Scientist: What is the target, and where does the binder sit?

Colleague: It is a DUF4265 domain-containing protein from Lentzea, possibly just one domain of it. The site includes target strand residues such as His18, Tyr80 and Tyr138, and loop residues such as Arg20, Leu47, Leu106 and Asp148. Every structure and binding effect here, however believable, is computed rather than measured.

Scientist: The target sequence is: MIGNMSSARTVILIVAGHKRNGEPSFEELLVDDLTGGRYHVVAAPGLAGGIAAGDVIAYDEGKRTFEVVERGGNLCVQLYGPHQVTKELVAEVNRLGGTFDGATELNSVYSIPVTATFPVVEKLFRDFVTAWPGTDWYFGNVYDPADDETPLNWWVKQ

Our starting design, a helical minibinder of 74 residues, is: SSIVEVILIFFEKYPDLKDDVIEALIEKYGGSKEDYKGLDDEELAEKFGIRIIKILYKNLPEEMEEVAKEVKNQ

Each candidate carries a substitution in the binder and is compared with the current lead, initially this design. Is Lys54Ala likely to strengthen binding?

Colleague: No, it probably weakens it. Lys54, in the binder's helix 4, forms a salt bridge with target Asp148. Alanine has neither the charge nor the reach for that, and the candidate cannot be placed reliably on the target.

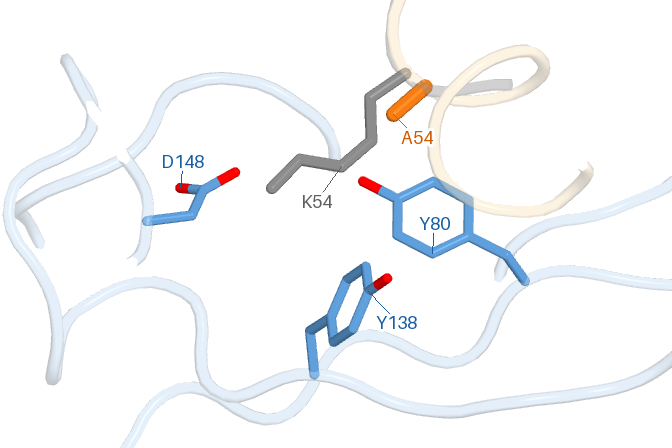
Lys54Ala near target Tyr80, Tyr138 and Asp148, with the old side chain gray, the new one orange and target residues blue. Dashes in these pictures mark polar contacts in a single prediction; some don't hold up in repeat predictions, and the text doesn't count them.

Scientist: Suppose I say Lys58Val would impair recognition of the target. True?

Colleague: True, recognition is predicted to suffer. Lys58, also in helix 4, lies against target Ala16 and Leu47 and makes a backbone hydrogen bond with target Ser25. With valine, the binding arrangement becomes uncertain. A short, branched side chain may reach less far and suit the helix less well.

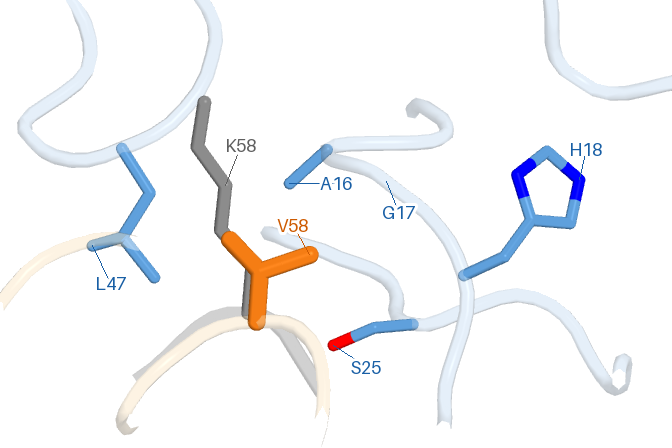
Lys58Val beside target Ala16, His18, Ser25 and Leu47.

Scientist: Is Lys54Arg a gain or a loss for binding, in your view?

Colleague: A large predicted gain, and it becomes the current lead. In place of lysine's salt bridge with target Asp148, arginine hydrogen-bonds to target Gln78 and Tyr80 and rests against Tyr80 and Tyr138. Its flat, charged tip suits aromatic rings and polar partners alike, which may explain the gain. Binder Ile3 and Val6 also pick up target Gly81 and Pro82, respectively, while binder Leu60 leaves target Arg20.

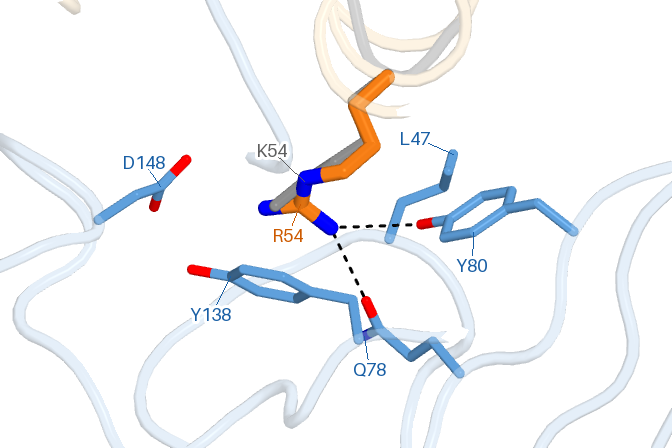
Lys54Arg among target Gln78, Tyr80, Tyr138 and Asp148.

Scientist: Does the Asn59Glu candidate lose affinity for the target?

Colleague: No, it is predicted to gain affinity, so it takes the lead. Asn59, at the end of helix 4, touches target His18. Glutamate keeps that contact and extends to target Arg20, forming a salt bridge, so the added length and negative charge plausibly help. Binder Leu60 returns to target Arg20, and binder Tyr57 meets target Asn107.

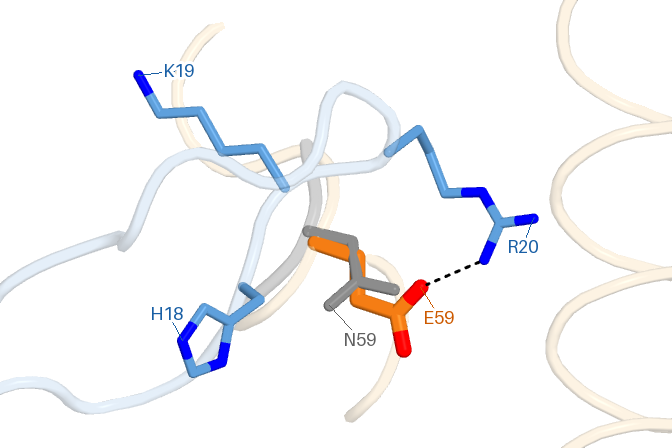
Asn59Glu with target His18, Lys19 and Arg20.

Scientist: True or false: with Ala68Leu, the binder no longer binds as well as the current lead.

Colleague: True, it is expected to bind far less well. Ala68, in helix 5, sits against target Leu106. Leucine touches target Glu105 as well, but binder Val6 loses target Pro82, binder Tyr57 loses target Asn107, and binder Lys28 no longer nestles against target Asp148. The extra bulk may push the binder out of position.

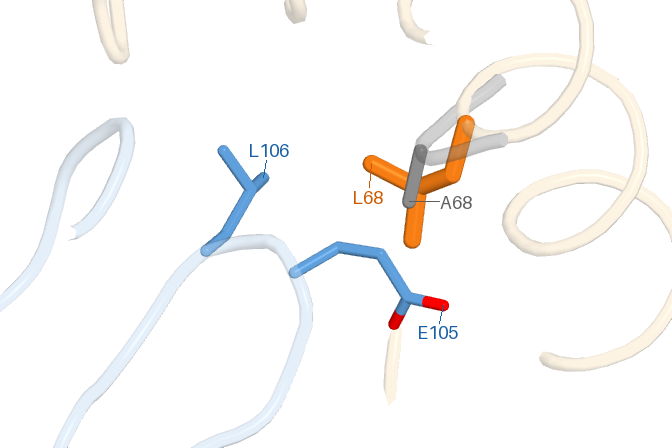
Ala68Leu next to target Glu105 and Leu106.

Scientist: Is Arg54Phe likely to strengthen binding?

Colleague: No, it probably weakens it greatly. In the current lead, Arg54 lies against target Tyr80 and Tyr138 and forms a salt bridge with Asp148. With phenylalanine, no dependable complex emerges. A ring might seem a natural partner for tyrosines, but it offers no charge or hydrogen bonds, which this position appears to need.

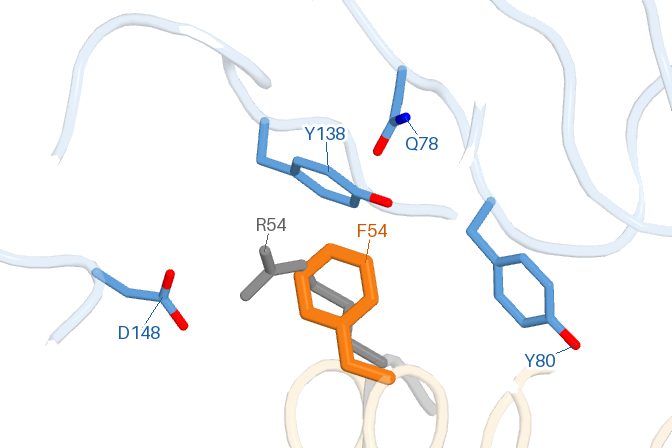
Arg54Phe near target Gln78, Tyr80, Tyr138 and Asp148.

Scientist: I propose that Leu60Met would impair recognition. True?

Colleague: Not true; predicted recognition stays steady, and the lead is unchanged. Leu60, in the loop between helices 4 and 5, leans on target Arg20, and methionine does likewise. Either nonpolar side chain seems adequate there.

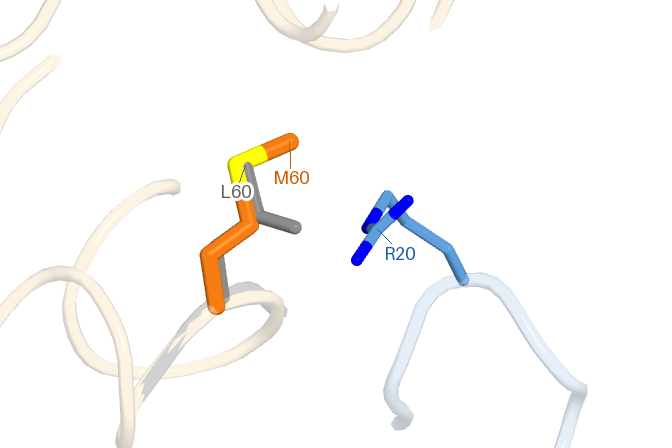
Leu60Met beside target Arg20.

Scientist: Would you call Glu23Asp a gain or a loss?

Colleague: Neither; it is modelled as a wash, so Glu23 stays. This helix 2 residue only grazes target Arg20, as does the shorter aspartate. The charge is retained and there is little contact to disturb.

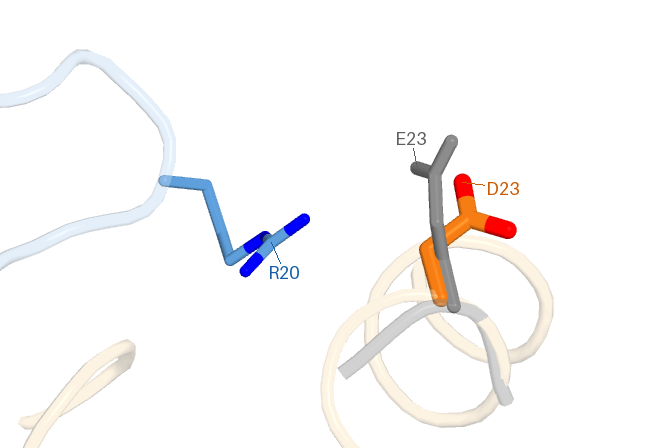
Glu23Asp near target Arg20.

Scientist: Does the Ile50Val candidate lose affinity?

Colleague: Yes, a great deal of predicted affinity is lost. Ile50, in helix 4, fits against target Tyr80, Asp136 and Trp137 in the current lead. Valine, just one carbon smaller, reaches only Asp136, and binder Lys28 also loses close contact with target Asp148. Leaving the aromatic surface uncovered is a likely cause.

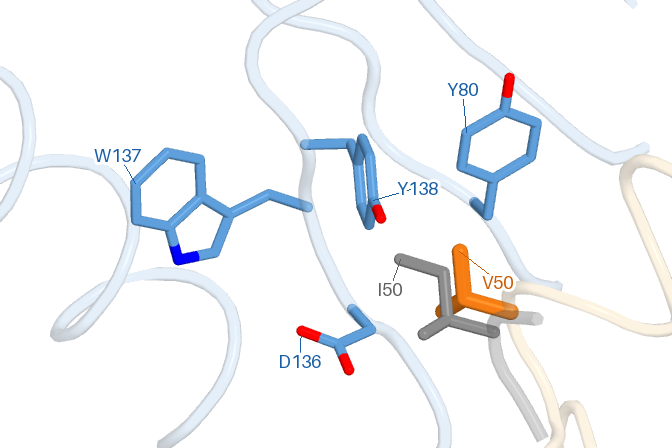
Ile50Val facing target Tyr80, Asp136, Trp137 and Tyr138.

Scientist: True or false: with Ile50Leu, the binder falls short of the current lead.

Colleague: False; it is computed to bind better and becomes the lead. Leucine keeps target Tyr80 and Asp136 and exchanges Trp137 for Tyr138. It is the same size as isoleucine but branches farther from the backbone, so the benefit probably comes from shape.

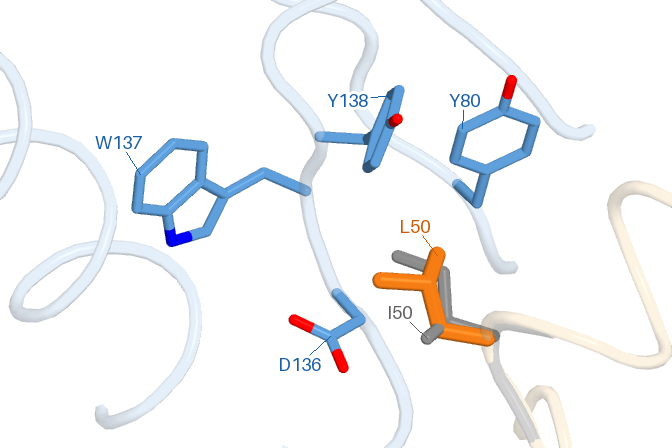
Ile50Leu facing target Tyr80, Asp136, Trp137 and Tyr138.

Scientist: Is Tyr29Asp likely to strengthen binding?

Colleague: No, it probably weakens it. Tyr29, in helix 2, rests against target Asp148 and hydrogen-bonds to it. Aspartate makes no lasting contact with the target. It is much shorter, and its negative charge is presumably unwelcome near an acidic loop.

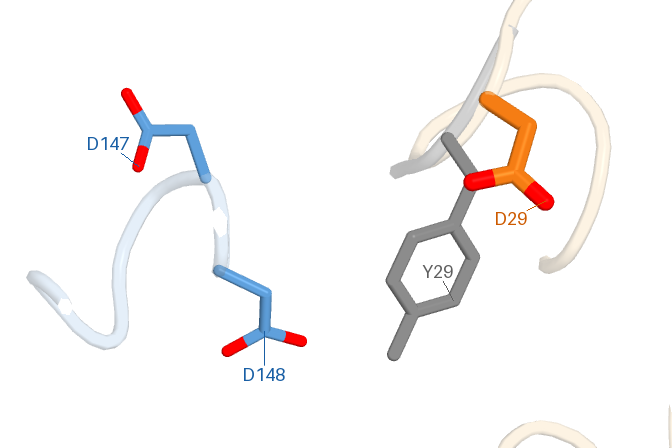
Tyr29Asp near target Asp147 and Asp148.

Scientist: Suppose I say Arg54Lys would impair recognition. True?

Colleague: True, the prediction is for poorer recognition. Yet lysine here touches target Tyr80 and Tyr138 and pairs with Asp148, just as arginine does, so those contacts don't explain the drop. Elsewhere, binder Tyr57 loses target Asn107. Arginine's broader tip may simply fit the rings better.

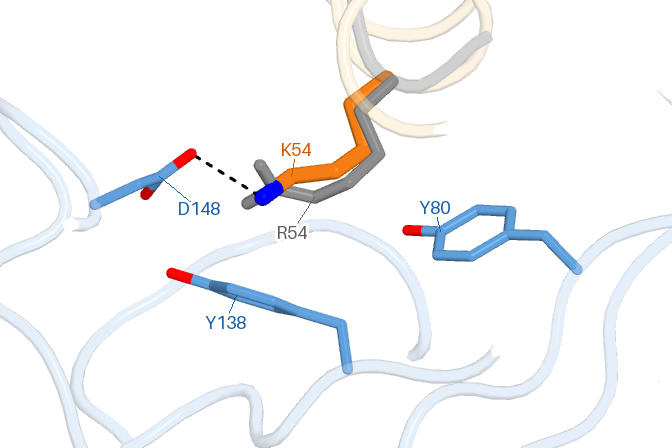
Arg54Lys with target Tyr80, Tyr138 and Asp148.

Scientist: How do you see Tyr57Leu, as a gain or a loss?

Colleague: A gain in the predictions, making it the current lead. Tyr57, in helix 4, contacts target Leu47, Tyr80 and Asn107. Leucine keeps Leu47 and Tyr80 but trades polar Asn107 for nonpolar Leu106, plausibly a better match. Binder Ser1 and Val71 also reach target Pro82. The gain comes even though binder Glu59 and Leu60 lose contact with target Arg20, and binder Lys58 loses a hydrogen bond to the backbone of target Leu47.

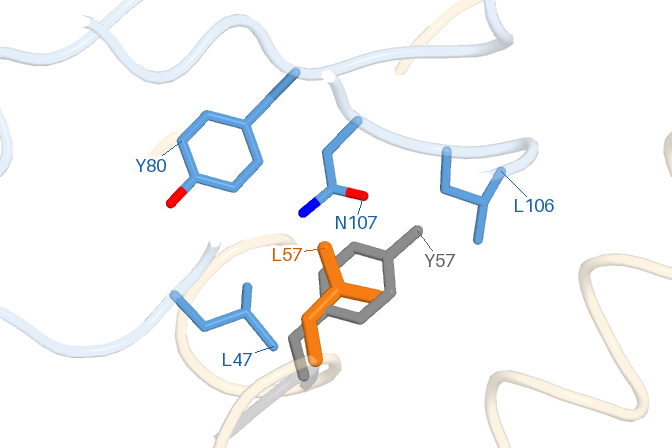
Tyr57Leu among target Leu47, Tyr80, Leu106 and Asn107.

Scientist: Does the Pro61Asn candidate lose affinity?

Colleague: Yes, the expected loss is large. Pro61, at the start of helix 5, sits against target Ser25, whereas asparagine merely brushes target Leu47. Binder Ser1, Ile3 and Val6 lose target Pro82, Tyr80 and Leu106, respectively. New salt bridges, from binder Asp20 to target Arg20 and from binder Lys72 to target Glu105, do not compensate. Proline's rigidity may hold the helices in a useful arrangement.

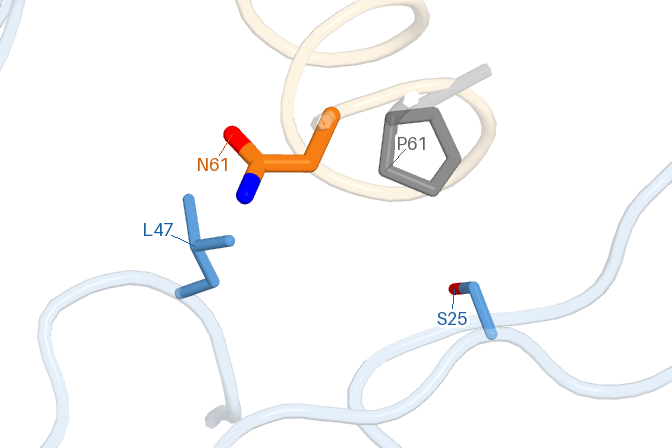
Pro61Asn beside target Ser25 and Leu47.

Scientist: True or false: with Asp20Glu, the binder no longer matches the current lead.

Colleague: False; it is predicted to bind about as well, and Asp20 is kept. In helix 2, both aspartate and glutamate lie against target Arg20. The charge is the same, and the extra length brings no new partner.

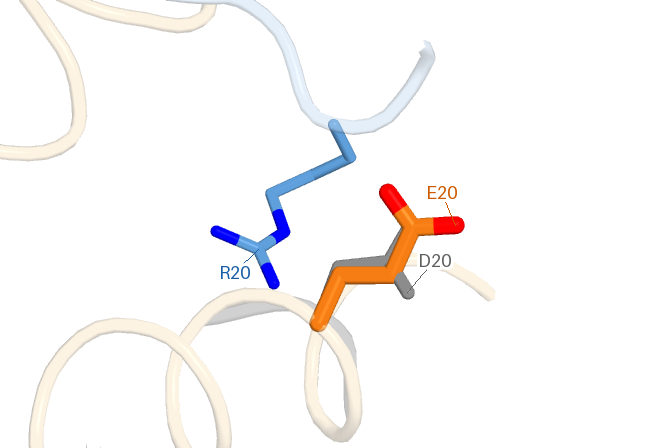
Asp20Glu next to target Arg20.

Scientist: Is Leu50Phe likely to strengthen binding?

Colleague: No, it probably weakens it. Leu50 now touches target Tyr80 and Asp136. Phenylalanine adds target Trp137 and Tyr138, and binder Ala68 and Lys72 reach target Glu105. These added contacts don't account for a loss, though the rigid ring may be too bulky to settle comfortably.

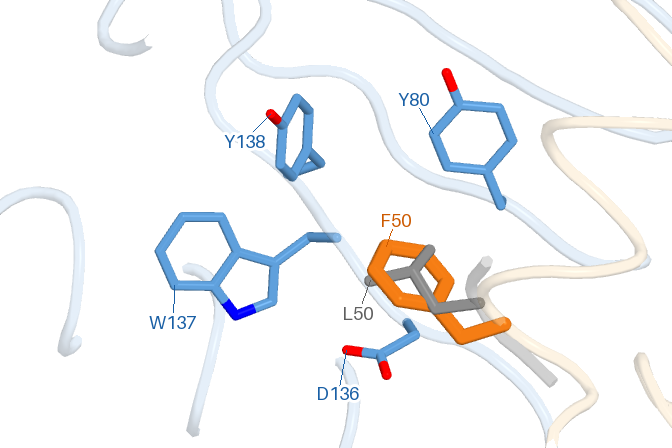
Leu50Phe facing target Tyr80, Asp136, Trp137 and Tyr138.

Scientist: I propose that Leu57Ser would impair recognition. True?

Colleague: True, modelled recognition is impaired. Leu57 spans target Leu47, Tyr80 and Leu106, while small, polar serine retains only Leu47. Binder Lys58 regains its hydrogen bond to the backbone of target Leu47, and binder Pro61 and Lys72 meet target Lys19 and Glu105, respectively. That apparently cannot replace the lost hydrophobic cover.

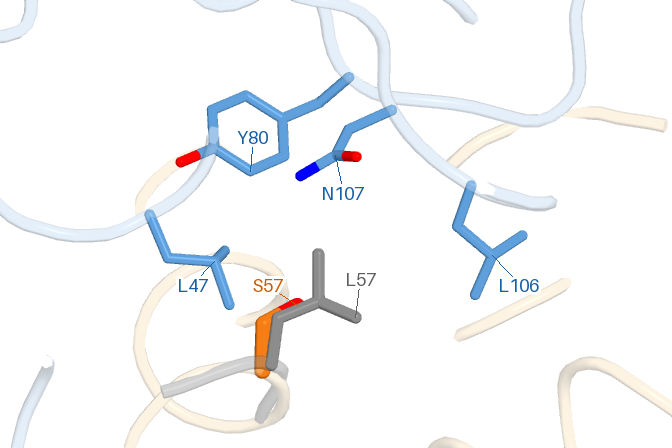
Leu57Ser among target Leu47, Tyr80, Leu106 and Asn107.

Scientist: Is Glu23Ala a gain or a loss, in your view?

Colleague: Seemingly neither; predicted binding holds level, so the lead stands. Glu23 has only a glancing contact with target Arg20, and alanine has no persistent partner on the target. As with aspartate, the result suggests that this position contributes little.

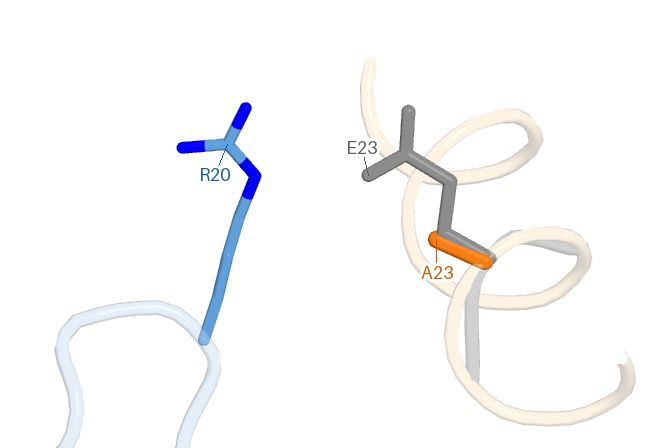
Glu23Ala near target Arg20.

Scientist: Which design comes out best overall?

Colleague: The one carrying Ile50Leu + Lys54Arg + Tyr57Leu + Asn59Glu, all in helix 4. It is predicted to bind far better than the starting design, and its interface is modelled with confidence.

Its sequence is: SSIVEVILIFFEKYPDLKDDVIEALIEKYGGSKEDYKGLDDEELAEKFGLRIIRILLKELPEEMEEVAKEVKNQ

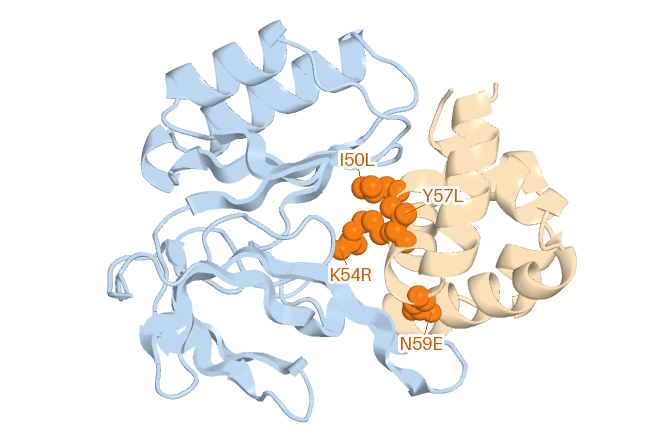
The whole final complex, with the target pale blue, the binder pale orange and the side chains that differ from the start as orange spheres.

Scientist: So what does this target want from a binder?

Colleague: The predictions favor a helix fitted closely around target Tyr80. At binder position 50 they favor leucine, ahead of isoleucine, smaller valine and bulkier phenylalanine. At 54 they favor arginine, which can lie against target Tyr80 and Tyr138 while pairing with Asp148; lysine, alanine and phenylalanine all do worse. At 57, leucine covers target Leu47, Tyr80 and Leu106 and outperforms both tyrosine and serine. Glutamate is preferred to asparagine at 59, beside target His18, although its salt bridge with target Arg20 is absent from the final model.

Around that core, the predictions favor keeping binder Tyr29 as a hydrogen-bond partner for target Asp148, along with binder Lys58, Pro61 and the small Ala68. Binder positions 20, 23 and 60, near target Arg20, tolerate the substitutions tried. The changes to avoid are an acid at 29, valine at 58, loss of the proline at 61 and added bulk at 50 or 68, even where that bulk touches more of the target.